Side-chain changes in a minibinder against a GFA family protein

The target is a GFA family protein with this sequence: MGVAAATGGCLCGKIRYRSRLPYRYAVHCHCSMCRRSSGAAFMTWVCFPRESFSFTNEQPAVRRTSAEVHRAHCPDCGAQIYMDYQDSSTIDVSIGTLDAADAIQALDNIWVSARLPLLKGFDSDLPQHDGFSPRT

The starting binder is: GSTLSPSVEAQLDALMAKFYPKLQKALNALNYKEFRKVANKLFAQMADVLKKNKASAEDKKELEDYKKEMLKYAEDYIKEMKANLAKKASQ

In silico complex, binder last:
């Protein structure tokens, strides 16, 4: 059954993906690597089981950005599509590439020791973790 | 699987969109009882859509399999997360 899935893609339309719902979690990551790789003040990731996730058009370009992390982008328009950890059963898509991003409910702020001061008060009712959370 | 008409697919998508916030809220709260309750309502309504549109036995089976898969996924995820939280609390 392919209906009622999460979908998303890059700015130019060449990269499209889908995954079954529900997603595992969504998290605001404040680490410096997420900032440097995206150019944004932080990244909100939405985590899906890898087995339920697929690209439905072109494949993104994948780069290894640290010993354990791969990040993928659209080579044509530059959109950051996902990150994952080596050998992980999960894949994290950038919230900005989801078609129905309004429906996302964030769970945690992680790596808050690197959070930019201009984000003071941002989603501050959520748990704040100085590294990964117990659920991430 | 069997191809459903665009109209039937749109009805199933609308049902998912209606129930999805409650499903995700229950999952985020690690509440399997609530998740199952909401999922049962969702899939009962989806099954009714298939029945009213005389869907094939194959389409009905695929919907049942999807429900089972979603419930297993949620149960396994919640067990994993509760175990992780219990481990951290004991440290």

All structures and binding effects here are computer predictions, not measurements.

1. The first round tries Q24->W in helix 1, where the binder's glutamine rests against target Y23 and hydrogen bonds to its backbone. Swapping in tryptophan is predicted to leave a weaker binder. The variant cannot be placed reliably on the target, perhaps because the bulky ring cannot reproduce the amide's fit and hydrogen bond. The starting design remains the template, the best so far.

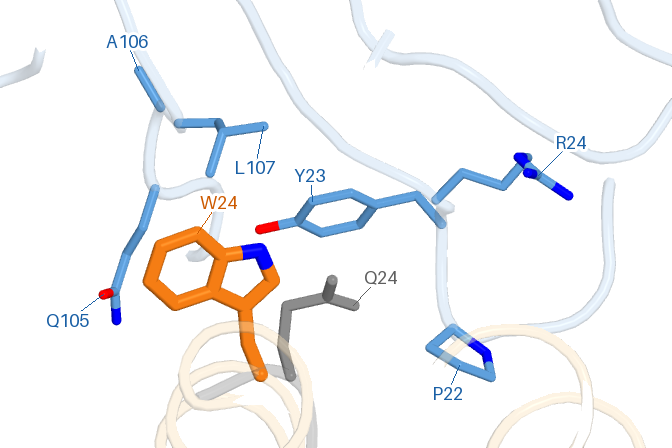
Q24->W, with the old side chain in gray, the new one in orange and target residues, including P22, Y23, R24 and Q105, in blue. Throughout, dashed lines are the polar contacts of just the one model drawn; a bond that most other predictions lack is treated as absent in the text.

2. E80->I replaces a helix 3 glutamate that forms a salt bridge with target R24. With this change, the predicted association seems to deteriorate. Again no dependable binding arrangement emerges. Isoleucine cannot pair with arginine's charge, which may be the cause, and E80 stays.

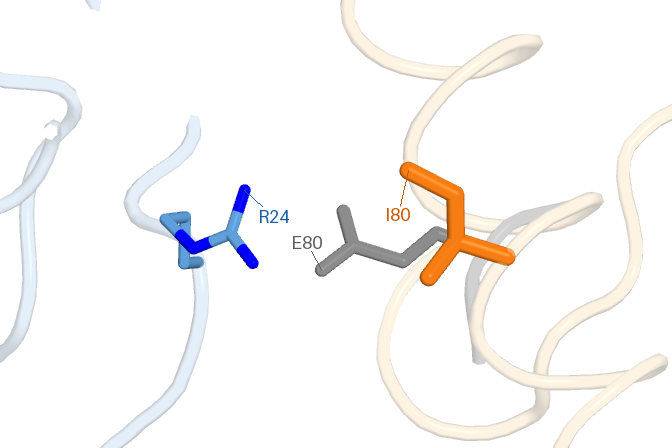
E80->I near target R24, with the variant laid onto the earlier design's pose.

3. Y73->F removes the hydroxyl from a helix 3 ring lying against target P22 and P49. This likely makes the binder tighter than the template, going by the prediction. Phenylalanine keeps both prolines and also reaches target R24. The hydroxyl had no hydrogen bond to the target, so a plain hydrophobic ring probably sits better here. This variant becomes the template.

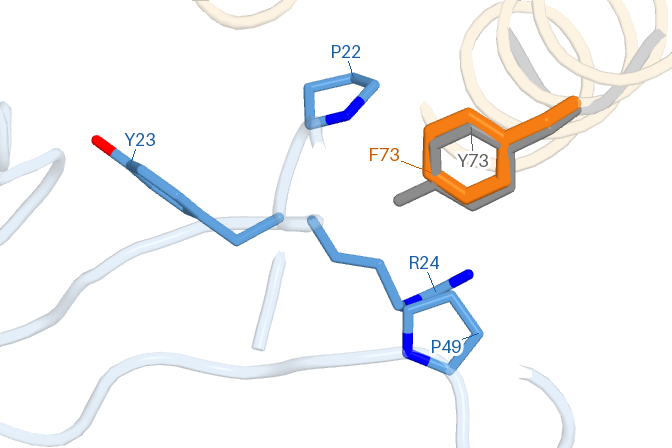
Y73->F with target P22, Y23, R24 and P49.

4. D59->F changes a helix 3 aspartate that only grazes target M1. Swapping in phenylalanine should leave an about equally good binder, by the computed result. The ring is just as marginal to M1, so it apparently finds little surface to bury. The template keeps D59.

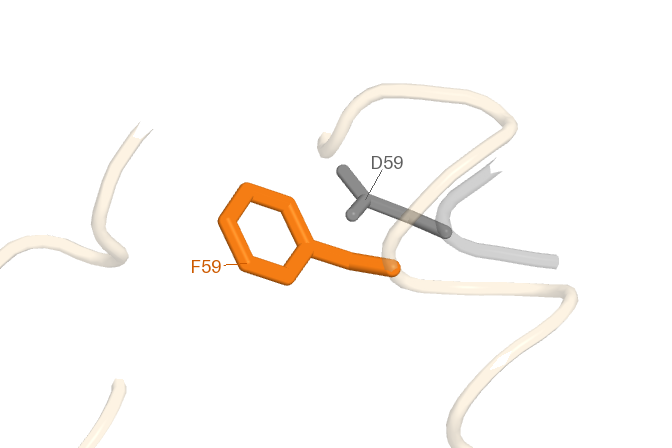
D59->F, with no target residue close enough to draw.

5. L27->M alters a helix 1 leucine that leans on target P22. With methionine, the modelled association seems to weaken. The P22 contact survives and the residue's backbone gains a hydrogen bond to target R135, so the contacts do not explain the drop. Possibly branched leucine fills the space better than a longer, flexible chain. L27 is retained.

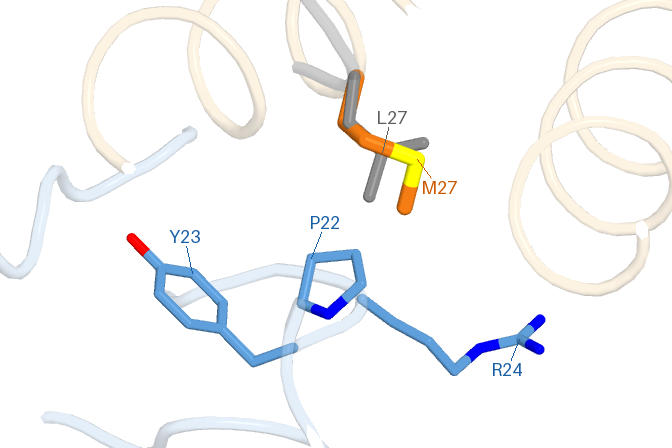
L27->M with target P22, Y23 and R24.

6. Y20->F takes the hydroxyl off a helix 1 tyrosine nestled among target L21, P22, Y23 and A103. The result is predicted to be a tighter binder than the template. Phenylalanine touches the same residues, so new contacts are not the explanation. More likely this largely nonpolar patch prefers a ring with no polar group to bury. The template now carries Y73->F + Y20->F.

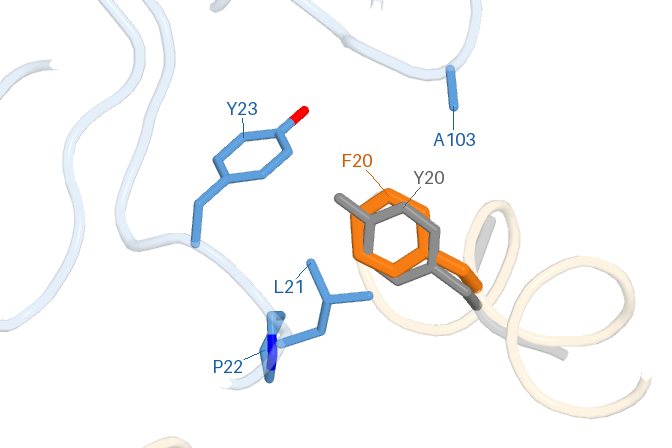
Y20->F with target L21, P22, Y23 and A103.

7. M46->F is in helix 2, where the methionine just brushes target A4. Swapping in the ring leaves predicted binding about as good as before. Phenylalanine also makes only glancing contact with A4, suggesting that the position is too peripheral for extra bulk to help. The change is not kept.

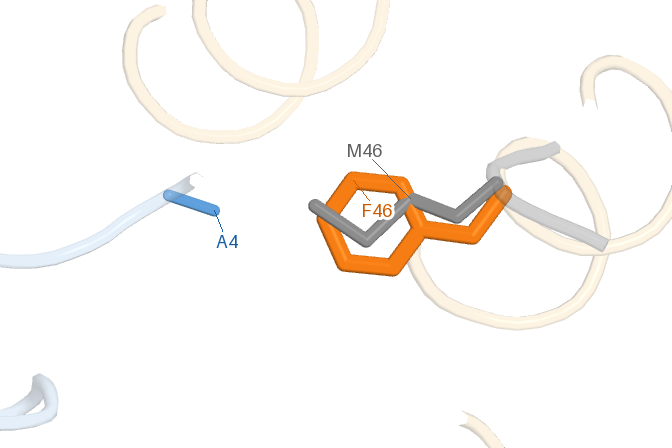
M46->F beside target A4.

8. V8->T changes a helix 1 valine that has no lasting contact with the target. With threonine, the computed association seems to hold. The new side chain does not engage the target either, and trading a methyl for a hydroxyl away from the interface probably matters little. V8 stays.

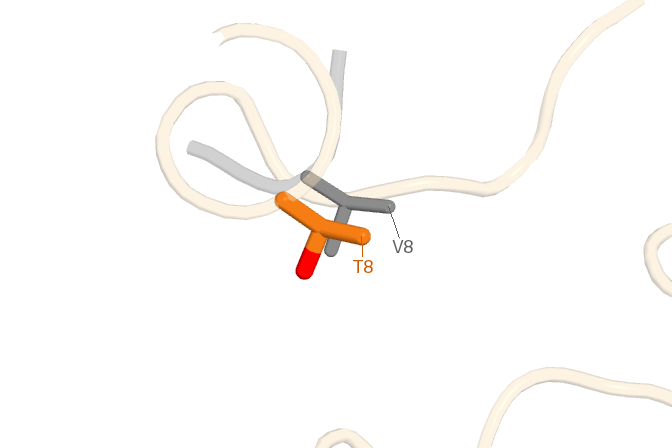
V8->T, with no target residue near enough to show.

9. N28->H replaces a helix 1 asparagine that, in the current template, touches target L107 and hydrogen bonds through its own backbone to target R135. Histidine likely makes for a looser binder in the model. It keeps L107, adds target Y23 and bonds to the backbone of target R24, but the R135 bond disappears. Binder P21 and Q24 also lose their hold on target Q105, and binder L30 comes off R135. The larger side chain seems to win local contacts by displacing its neighbors, and it is dropped.

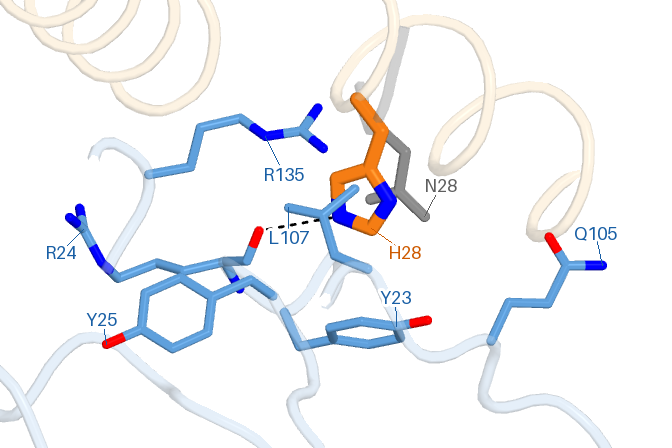
N28->H with target Y23, R24, Y25, Q105, L107 and R135.

10. D59->Y returns to the helix 3 aspartate at the fringe of target M1. Swapping in tyrosine is expected to leave an equally good binder, more or less. Like phenylalanine, it hardly reaches M1, so this position seems too far out for a ring to contribute. The template is unchanged.

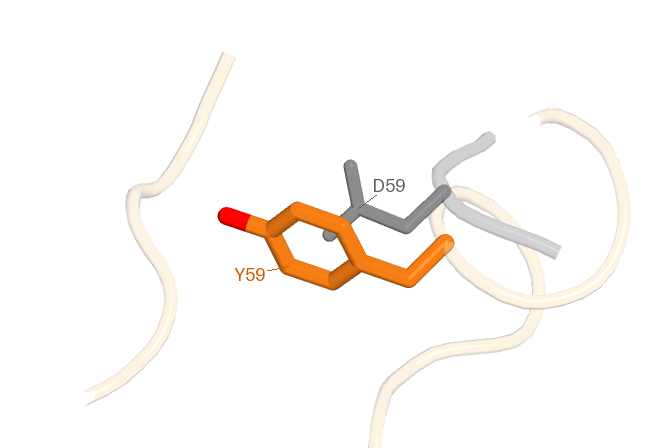
D59->Y, with no target residue within drawing range.

11. N28->R again replaces the asparagine that meets target L107 and makes a backbone hydrogen bond to target R135. With arginine, the predicted association seems to deteriorate sharply. No trustworthy complex is found, so there are no new contacts to read. Crowding would account for both this and histidine, and a positive charge near target R24 and R135 may add repulsion. N28 stays.

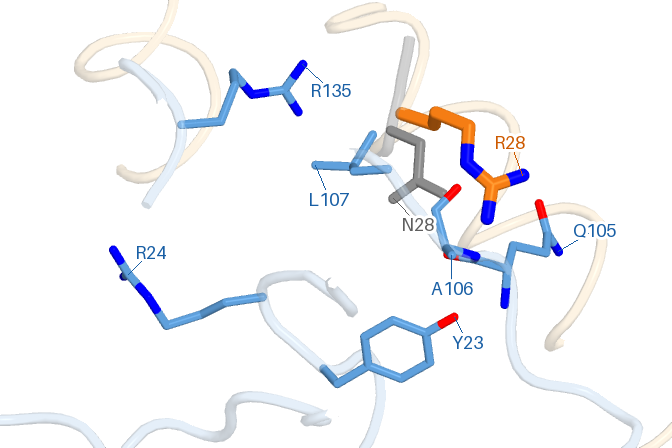
N28->R, laid onto the earlier design's pose, with target residues including R24, L107 and R135.

12. Y66->S shrinks a helix 3 tyrosine that lies against target M1 and R20 and hydrogen bonds to the backbones of target A4 and L21. The binder likely ends up neither tighter nor looser, according to the prediction. Yet serine keeps none of those contacts. Binder E9 also loses target V3 and binder D13 its bond to A4, while binder M46 picks up V3. The contacts do not explain this tolerance, though the target's N-terminal loop may simply contribute little. Y66 remains in the template.

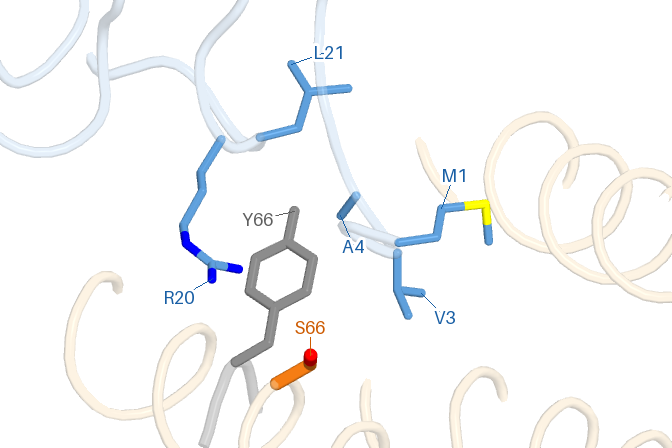
Y66->S with target M1, V3, A4, R20 and L21.

13. Y77->F removes the hydroxyl from a helix 3 tyrosine that rests on target R24 and hydrogen bonds to its backbone. Swapping in phenylalanine is predicted to leave a weaker binder. The ring still meets R24 and adds target Y25, but the hydrogen bond is gone. Unlike those at binder positions 20 and 73, this hydroxyl has a partner on the target, which probably makes it worth burying. Y77 is kept.

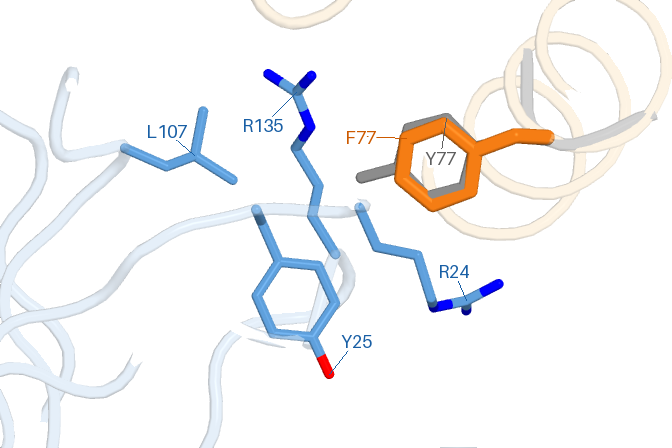
Y77->F with target R24, Y25, L107 and R135.

14. L27->Y puts a ring in place of the helix 1 leucine next to target P22. With tyrosine, the modelled association seems to become far weaker. It touches P22 and also target R24, but binder F73 loses P22, binder Y77 loses its bond to the R24 backbone, and binder Q24 slips off target Q105. The ring appears to crowd the center of the interface. Together with methionine, it suggests a space fitted to leucine, which stays.

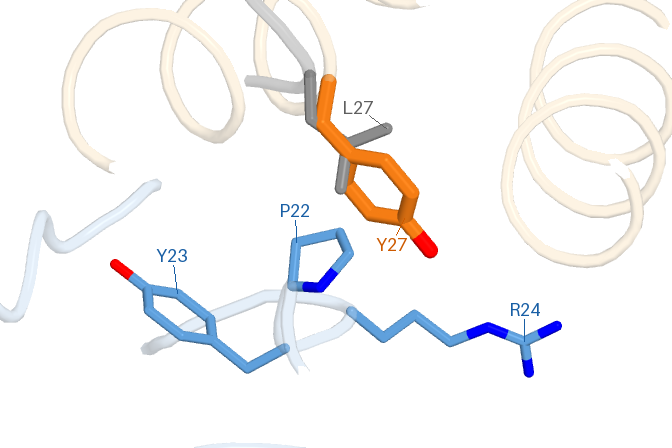
L27->Y with target P22, Y23 and R24.

15. F73->Y restores the hydroxyl to the helix 3 ring that now contacts target P22, R24 and P49. This likely makes the binder looser than the template, as computed. Tyrosine holds the prolines but gives up R24, and binder Q24 loses target Q105. The preference seen in round 3 thus persists with F20 present, again suggesting that the hydroxyl spoils the ring's fit. F73 stays.

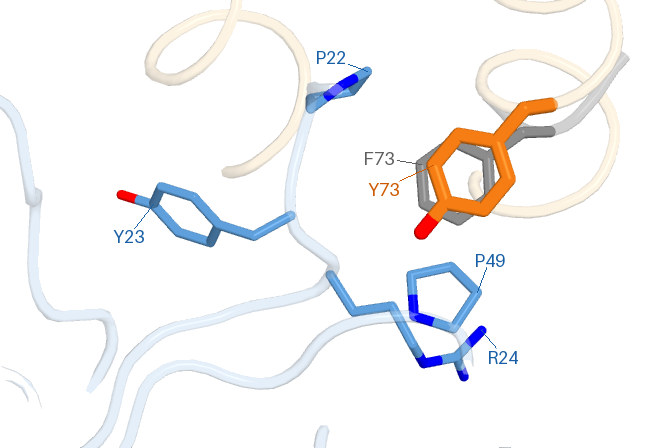
F73->Y with target P22, Y23, R24 and P49.

16. F35->L trims a helix 2 phenylalanine that touches target P22. Swapping in leucine is predicted to leave a stronger binder. Leucine has no persistent contact with the target, so direct contacts do not explain the gain. Perhaps the smaller side chain lets the surrounding helices settle better around P22. This variant becomes the template.

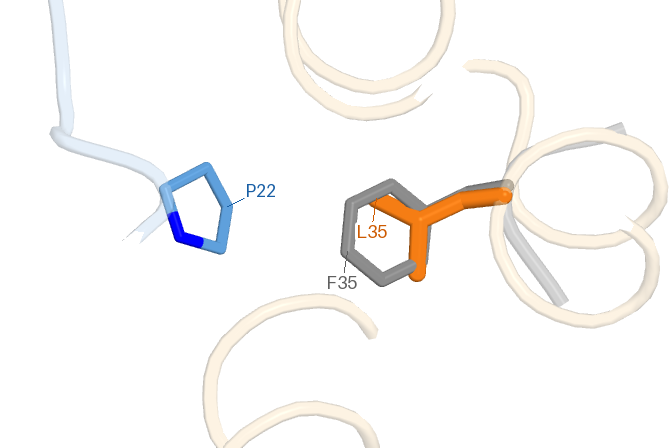
F35->L beside target P22.

The best design overall carries Y20->F + F35->L + Y73->F. It is predicted to bind far better than the starting design, and its interface is modelled with confidence. Its sequence is: GSTLSPSVEAQLDALMAKFFPKLQKALNALNYKELRKVANKLFAQMADVLKKNKASAEDKKELEDYKKEMLKFAEDYIKEMKANLAKKASQ

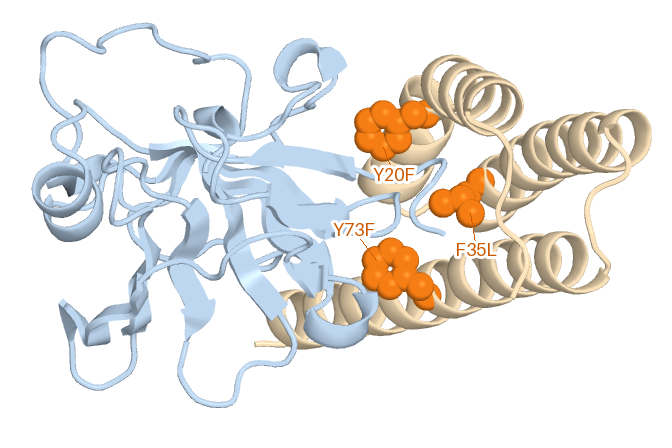
The whole final complex, with the target in pale blue, the binder in pale orange and the side chains that differ from the start as orange spheres.

The predictions favor a binder that fits closely around target L21 through R24, using helices 1 and 3. They prefer phenylalanine to tyrosine at binder position 20, against target L21, P22, Y23 and A103, and at 73, against target R24 and P49. Binder position 77 does better with tyrosine, whose hydroxyl can bond to the R24 backbone. Leucine is favored at binder 27, on target P22, and at 35, just outside direct contact.

Among the binder's polar residues, the predictions favor keeping Q24 for its bond to the backbone of target Y23, and a compact N28 near target R135. E80 is also preferred to isoleucine, although its starting salt bridge is not among the final contacts. Binder E69 pairs with target R20, and binder M81, L85 and K88 cover target P134 and R135, but these positions are untested.

What the predictions disfavor is extra length or bulk at binder positions 24, 27 and 28, especially tyrosine at 27 and arginine at 28. The changes tried at binder 8, 46, 59 and 66, away from the target or along its N-terminal loop, make little computed difference. This target appears to reward a snug center, with hydroxyls only where they have partners, more than it rewards additional contacts.